# Tuning a minibinder against a DUF5615 protein

The target was a DUF5615 domain-containing protein from Actinomycetota.

Target sequence: MKLALDHHYSRRIAEQLRELGHDVVAAVEVGWETMEDTDVLDRCRDEGRALLTNNVADFALIARRWQESGQEHLGIVFTSDSSMPRTMDTIGRYVEVLDDLMSQYPGRLAFAGRVHWLNG

Starting minibinder, 70 residues: NLRARLAVRALKRALREFIRLRERNRGDPRRSRALTRRANREFKAVRRILRAAYDDATVDEYLAEFLYDP

This is the structural model for those sequences.
């Protein structure tokens, strides 16, 4: 799987996952932080990426609208701050959990049309 | 499990209300952010209830159901 981290995640997570051989970009590295959510998901689809986000509500709405119009995203992975805090102390945790997930699902279409909740 | 079923019904109502309000307020960034924060709190609360009653695969299935067929 290829992954994009929305702008709420540290670029260090993407950097360390790339060091492990994964294809990961962070929104803050590629200038996506000012894009509307629908444009972010469109870009992820065009680049063959699943999206990691903690904005369950807005991306739930977009995913539903895409399903209704016959469009398919390549996967949305949700996190919760209560189980997966986004701090400098948790970067290693994110790298560990995402390395495991991406290693289990190496195919580009593994999460196509699916939503998944990342559990620590 | 009655608590889980009540939480599921509450989530369906919240998602439908969020969709309506988000669309009505798409020209108001501050209101839109407030609606999103409230909806995110409700999703996470329901997920916590579901995880207390069900394994992760079942919780993911329930959440997928709401996103695609509330």
């Amino acid at each position: 799987m290829k992954l994009a981290l929305d702008h709420h995640y540290s670029r260090r997570i993407a950097e360390q996952l790339r060091e492990l051989g994964h294809d990961v970009v962070a929104a803050v590295e590629v200038g996506w932080e000012t894009m509307e959510d629908t444009d972010v998901l469109d870009r992820c689809r065009d680049e063959g990426r699943a999206l990691l986000t903690n904005n369950v509500a807005d991306f739930a709405l977009i995913a539903r609208r895409w399903q209704e119009s016959g469009q398919e995203h390549l996967g949305i992975v949700f996190t919760s701050d209560s189980s997966m805090p986004r701090t400098m102390d948790t970067i290693g945790r994110y790298v560990e959990v995402l390395d495991d997930l991406m290693s289990q699902y190496p195919g580009r279409l593994a999460f196509a049309g699916r939503v998944h909740w990342l559990n620590g | 499990n009655l608590r889980a079923r009540l939480a599921v019904r509450a989530l369906k109502r919240a998602l439908r209300e969020f969709i309506r309000l988000r669309e009505r307020n798409r020209g108001d960034p501050r209101r839109s952010r407030a609606l999103t924060r409230r909806a995110n709190r409700e999703f996470k609360a329901v997920r916590r209830i579901l995880r207390a009653a069900y394994d992760d695969a079942t919780v993911d299935e329930y959440l997928a159901e709401f996103l695609y067929d509330p």

The site included a target helix carrying Val56, Ala57, Asp58, Ala60, Leu61, Arg64 and Arg65. The target also contributed a strand bearing Val115, His116 and Trp117, and loops containing Asn55, Ser80, Ser82 and Asn119. All three binder helices contacted this surface.

All structures and binding effects described here were computed, not measured. Each design was compared with its parent, the best sequence up to that point. Below, target residues are marked as the target's, and all others belong to the binder.

## Along the target helix

Following the introduction of valine in place of Phe43, the target was predicted to be bound less well than by the parent. From binder helix 2, the phenyl ring had rested against target Val56 and Ala57. Valine is also hydrophobic but much shorter, so it probably left that patch poorly covered. The variant could not be placed reliably on the target, and Phe43 stayed.

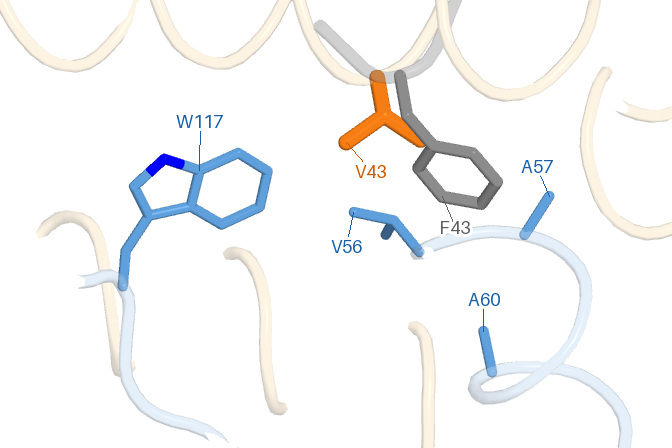
Valine (orange) in place of Phe43 (gray), with target Val56, Ala57, Ala60 and Trp117 in blue. Only one of the repeated predictions is pictured each time, with dashes for its possible hydrogen bonds; only those that persist from model to model count as bonds in the text.

There was reason to expect that aspartate in place of Glu23 made binding weaker. Glu23, on helix 1, had formed a salt bridge with target Arg65. Aspartate carries the same charge on a side chain one carbon shorter, but the modelled complex was too uncertain to show whether reach was the problem. The mutation was dropped.

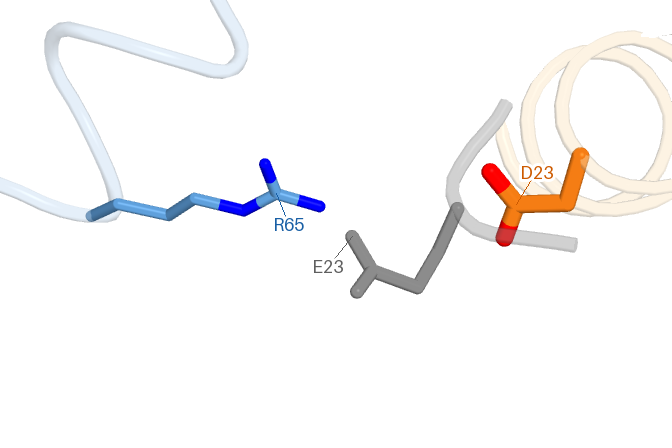
Aspartate in place of Glu23, beside target Arg65.

According to the structural model, lysine in place of Arg22 increased binding. Both side chains paired with target Asp58 and lay against target Leu61, a setting suited to a positive charge on a hydrocarbon stem. Farther away, Asp60 took over the hydrogen bond to target Asn119 from Asp56 and gave up its own to target His116, while Leu67 lost contact with target Val115. These shifts did not clearly explain the gain. Lys22 was carried forward.

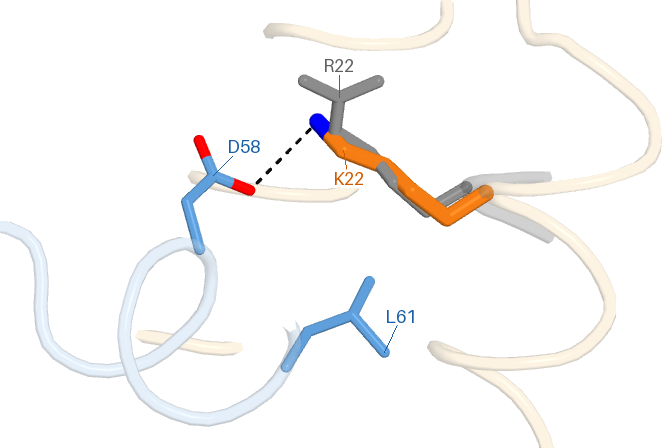
Lysine in place of Arg22, with target Asp58 and Leu61.

With aspartate in place of Asn40, the binder was expected to bind far less tightly. This helix 2 asparagine had hydrogen-bonded to target Asn55 and to the backbone of target Val56 and Ala57, where the helix begins. Aspartate has a similar shape but lacks the amide's hydrogen-bond donor, and it may have brought an unwelcome negative charge near target Asp58. No dependable binding arrangement emerged to check this, and Asn40 was kept.

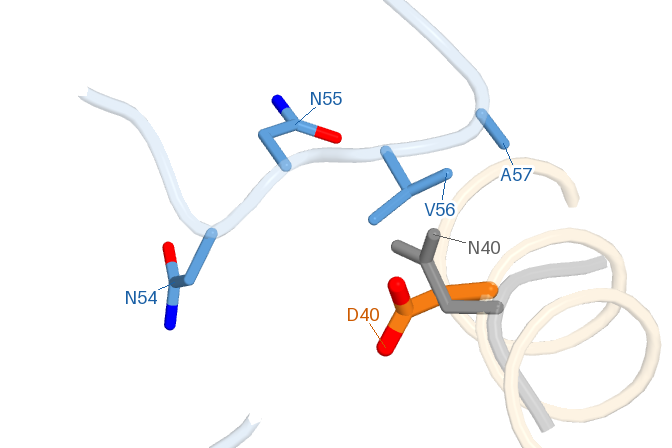
Aspartate in place of Asn40, with target Asn54, Asn55, Val56 and Ala57.

## From the helix to the strand and serine loop

The predicted interaction between the target and the variant with isoleucine in place of Leu67 benefited greatly. On helix 3, leucine had touched target Ala60, whereas isoleucine met both target Ala60 and Trp117. Neighbouring Tyr68 also settled against target Arg64. Leucine and isoleucine differ only in where they branch, so the gain plausibly came from a better fit between the target's helix and strand. This design became the parent.

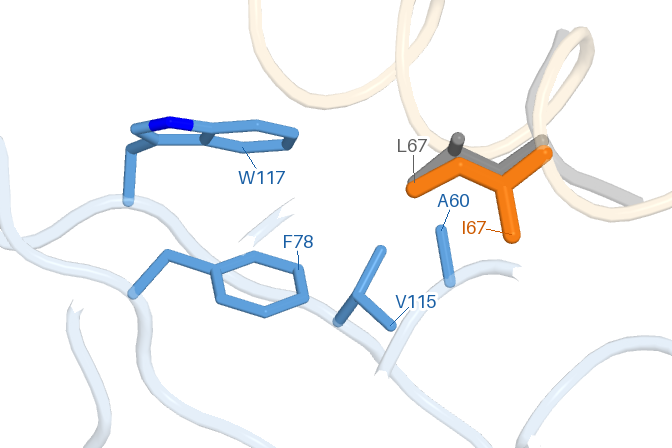
Isoleucine in place of Leu67, with target Ala60, Phe78, Val115 and Trp117.

Due to phenylalanine in place of Leu15 together with aspartate in place of Lys44, the modelled interaction was reinforced. Leu15 had made no lasting contact, but the larger ring reached target Ala60 and Leu61. Lys44 had only grazed target Ser82, while aspartate, a good acceptor for hydroxyl groups, hydrogen-bonded to target Ser80 and Ser82. Asp56 also regained its bond to target Asn119, and Asp60 came off target Trp117. Either mutation or both could have supplied the gain, and both were kept.

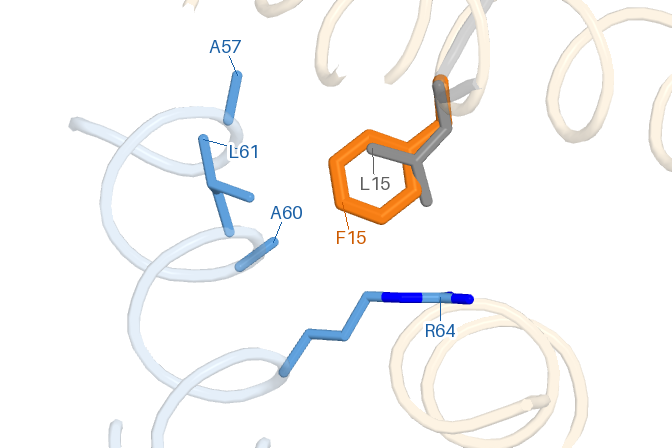
Phenylalanine in place of Leu15, with target Ala57, Ala60, Leu61 and Arg64.

## The target's arginines and loops

With alanine in place of Asp56 and glutamine in place of Tyr68, the target was predicted to be bound about as well as by the parent. Alanine could not keep the hydrogen bond to target Asn119, though Asp60 switched to that residue from target His116 and leaned on target Trp117. Tyr68 had covered target Ala63, Arg64 and Gln67 and hydrogen-bonded to target His73 and the backbone of target Gly113. Glutamine made only glancing contacts. The even outcome was hard to explain from such losses, and neither mutation was adopted.

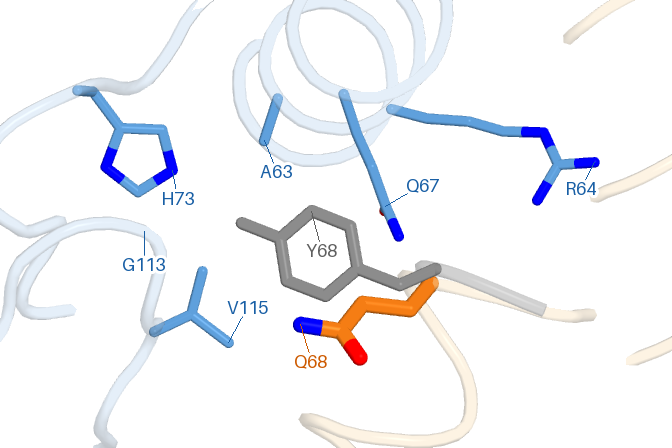
Glutamine in place of Tyr68, with target Ala63, Arg64, Gln67, His73 and Gly113.

Aspartate in place of Glu23, tried on this newer parent, was expected to make binding neither stronger nor weaker. The shorter acid still formed the salt bridge with target Arg65, although Asn40 lost its bond to target Asn55. The same mutation had fared worse in the starting design, suggesting that its effect depended on the rest of the interface. Glu23 remained.

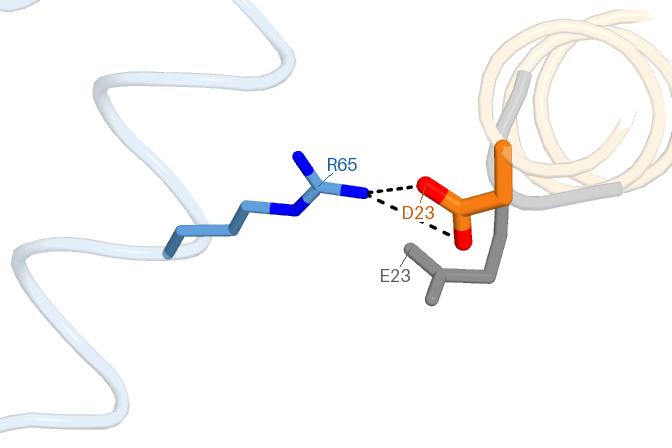
Aspartate in place of Glu23, shown with target Arg65.

According to the model, tryptophan in place of Tyr68 decreased binding. The indole lay against target Gln67 and Gly113 but lost tyrosine's hydrogen bonds and its packing with target Ala63 and Arg64. Since glutamine had been tolerated here in a paired design, awkward bulk may have mattered more than the missing bonds. Tyr68 was retained.

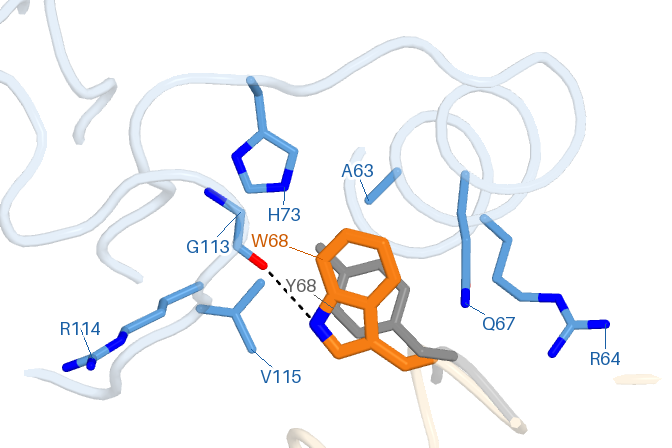
Tryptophan in place of Tyr68, with target Ala63, Arg64, Gln67, His73 and Gly113.

With leucine in place of Arg31 and glutamate in place of Asp44, the binder was expected to bind about as tightly. Neither residue at position 31 engaged the target consistently. Glutamate preserved the hydrogen bonds to target Ser80 and Ser82, so this loop appeared to accept a carboxylate at either length. The parent was unchanged.

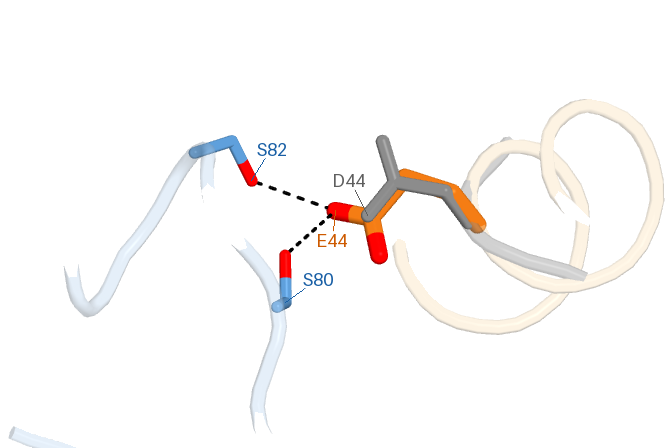
Glutamate in place of Asp44, with target Ser80 and Ser82.

The computed interaction between the target and the variant with proline in place of Asp44 and leucine in place of Asp56 suffered badly. Proline merely brushed the two target serines, and leucine replaced the hydrogen bond to target Asn119 with simple packing. Proline also lacks a backbone amide hydrogen and may have distorted helix 2, although the two mutations were not tested apart. Both were discarded.

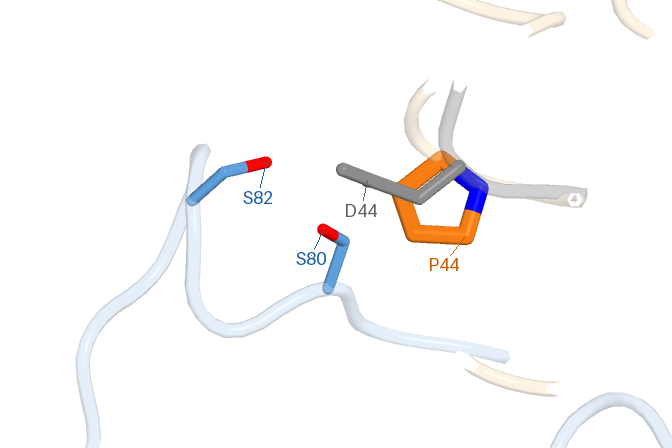
Proline in place of Asp44, with target Ser80 and Ser82.

Due to threonine in place of Asp56, the predicted interaction was strengthened. Threonine itself hardly reached target Asn119, to which aspartate had hydrogen-bonded. Instead, Asp60 exchanged its bond to target His116 for one to target Asn119 and rested on target Trp117, while Phe15 reached target Arg64. The benefit may therefore have been indirect and particular to this parent. Thr56 was carried forward.

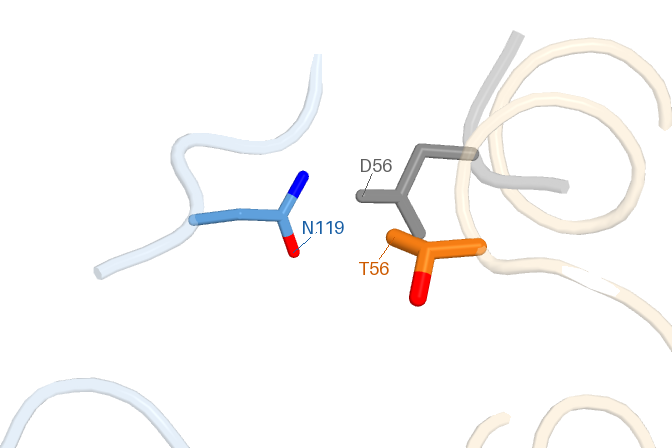
Threonine in place of Asp56, beside target Asn119.

Following the introduction of glycine in place of Asp69, the target was predicted to be bound about as well as before. In the binder's tail, aspartate had only skimmed target Arg64, whereas glycine hydrogen-bonded to it through the backbone. Other contacts were traded, with Phe15 shifting from target Arg64 to target Leu61 and Arg47 from target Asn119 to target Ser80. Gains and losses may have cancelled, and Asp69 stayed.

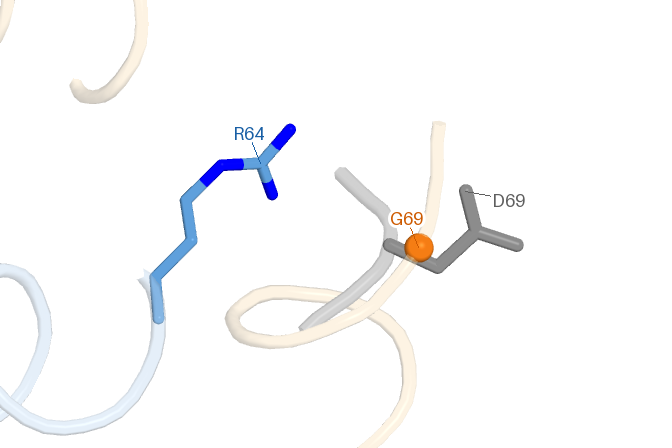
Glycine in place of Asp69, beside target Arg64.

There was reason to expect that serine in place of Asp69 made little difference to binding. Both Ser69 and Phe66 formed backbone hydrogen bonds to target Arg64, but Pro70 drew away from it. Ala64 also lost contact with target Val115, and Ile67 with target Phe78. Once again a new hydrogen bond at the tail brought no net advantage, and the parent stood.

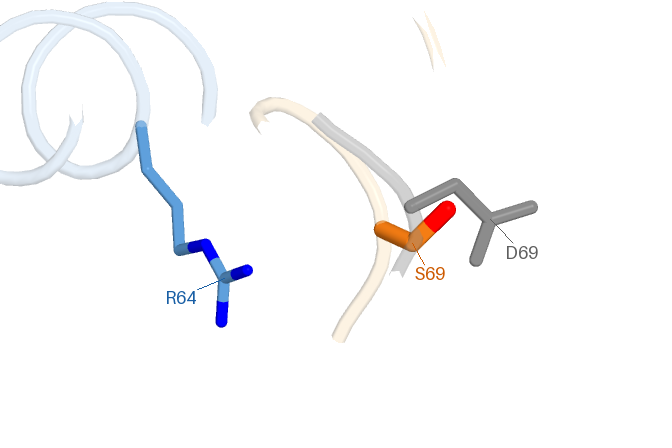
Serine in place of Asp69, beside target Arg64.

## Around the start of the target helix and its Trp117 strand

According to the structural model, serine in place of Asn40 reduced binding. Serine kept the hydrogen bond to the backbone of target Ala57 but lost those to target Asn55 and Val56. Phe43 also slipped off target Ala57, and Phe15 off target Arg64. Together with the aspartate result, this suggested that the position needed both the reach and the neutral amide of asparagine, which was kept.

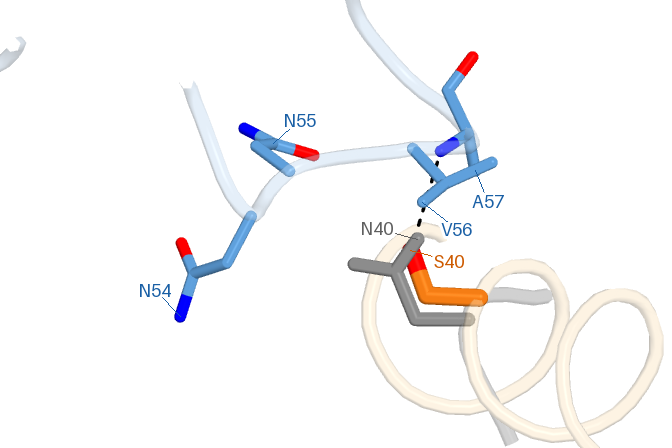
Serine in place of Asn40, with target Asn54, Asn55, Val56 and Ala57.

With valine in place of Phe66, the binder was expected to bind more tightly. Neither side chain made a persistent contact with the target, so any explanation was indirect: the smaller residue may have let helix 3 sit differently. Phe15 moved from target Arg64 onto target Leu61, Arg47 hydrogen-bonded to target Ser82, and Asp60 to target His116. Meanwhile Phe18 lost contact with target Asp58, and Asn40 lost its bond to target Asn55. Val66 joined the parent.

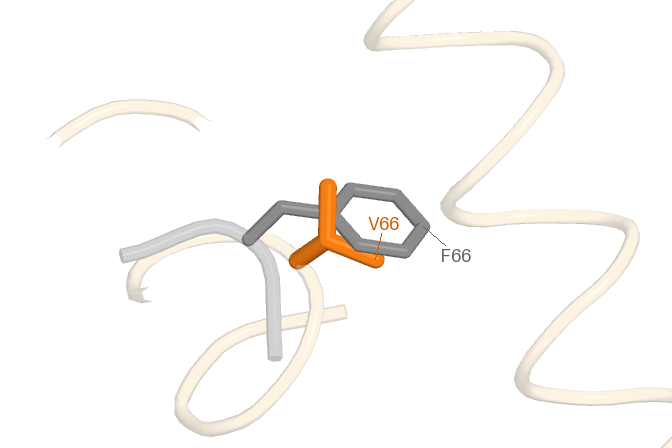
Valine in place of Phe66, with no target residue near enough to be drawn.

The modelled interaction between the target and the variant with isoleucine in place of Leu63 was essentially unaffected. Both isomers lay against target Trp117, whose broad ring seemed to accommodate either shape. Extra packing from Phe43 and Asp44 brought no evident benefit, and Leu63 remained.

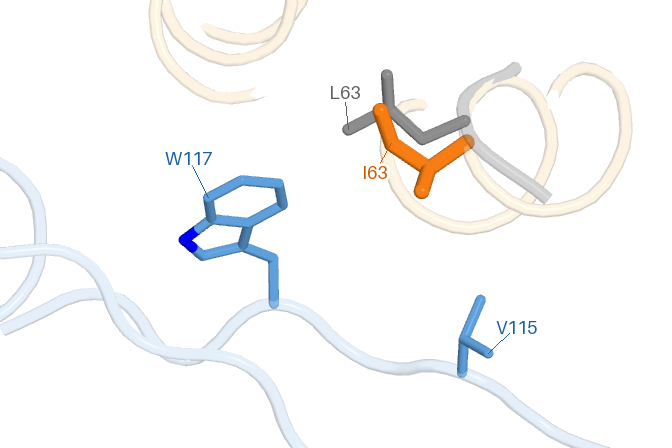
Isoleucine in place of Leu63, with target Val115 and Trp117.

Aspartate in place of Thr56 left the predicted interaction undisturbed. In this parent threonine hydrogen-bonded to target Asn119, and aspartate did likewise, while Arg47 moved its bond from target Ser82 to target Asn119. Threonine's earlier advantage was thus not apparent with Val66 present. Thr56 stayed.

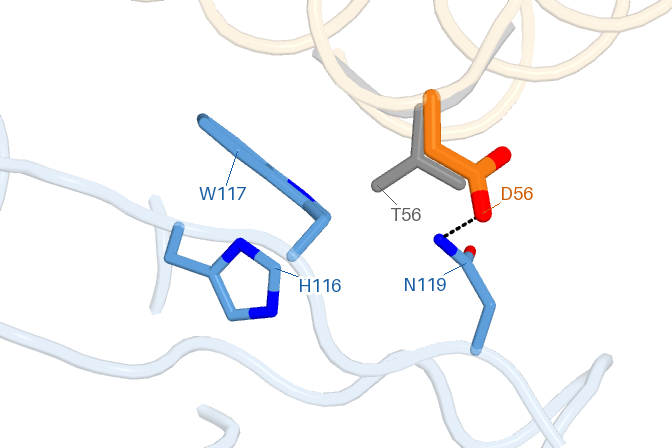
Aspartate in place of Thr56, with target His116, Trp117 and Asn119.

Following the introduction of histidine in place of Lys22, the target was predicted to be bound about as well as by the parent. Histidine kept the contact with target Leu61 but made no salt bridge to target Asp58. Phe43 also lost contact with target Ala57, and Arg47 its bond to target Ser82. The salt bridge therefore seemed dispensable in this parent. Lys22 was retained.

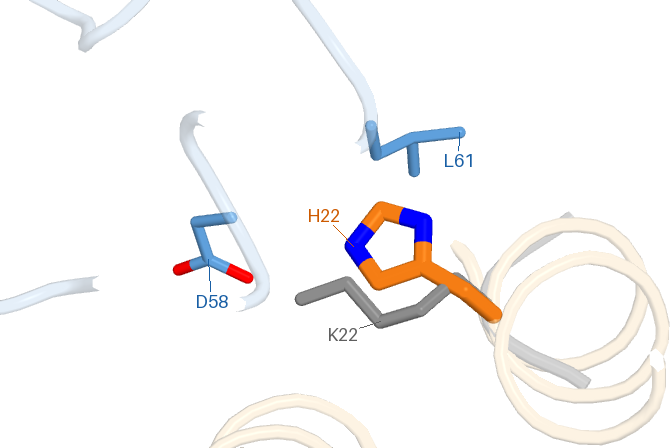
Histidine in place of Lys22, with target Asp58 and Leu61.

## The interface as a whole

The best design carried phenylalanine in place of Leu15, lysine in place of Arg22, aspartate in place of Lys44, threonine in place of Asp56, valine in place of Phe66 and isoleucine in place of Leu67. It was predicted to bind far better than the starting sequence, and its interface was modelled with confidence.

Best sequence: NLRARLAVRALKRAFREFIRLKERNRGDPRRSRALTRRANREFDAVRRILRAAYDTATVDEYLAEVIYDP

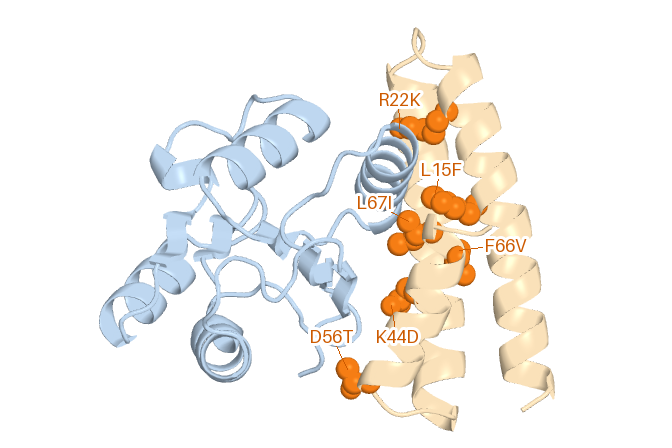
The final complex, with the target in pale blue, the binder in pale orange and the side chains that differ from the start as orange spheres.

The predictions favored hydrophobic cover for the target helix, with Phe15, Phe18, Ile19 and Phe43 spread over target Val56, Ala57, Ala60 and Leu61. Isoleucine was strongly preferred to leucine at position 67, between the target's helix and strand, while either served at 63 against target Trp117. Off the interface, valine was preferred to phenylalanine at 66.

Among polar contacts, they favored asparagine at 40 to meet the backbone at the start of the target helix. Either acid suited position 44 beside target Ser80 and Ser82, though the benefit of an acid was never separated from that of Phe15. Lysine outranked arginine at 22, and histidine later matched it. An acid at 23 faced target Arg65, with glutamate the safer choice, and a small polar residue such as threonine suited 56. Tyrosine at 68 offered both packing and hydrogen bonds. Thr36, Arg47, Asp60 and Pro70 also contacted the target but, like Phe18 and Ile19, were never varied.

The predictions argued against valine at 43, aspartate or serine at 40, tryptophan at 68, and proline at 44 combined with leucine at 56. They gave no reward for extra backbone hydrogen bonds between the binder's tail and target Arg64.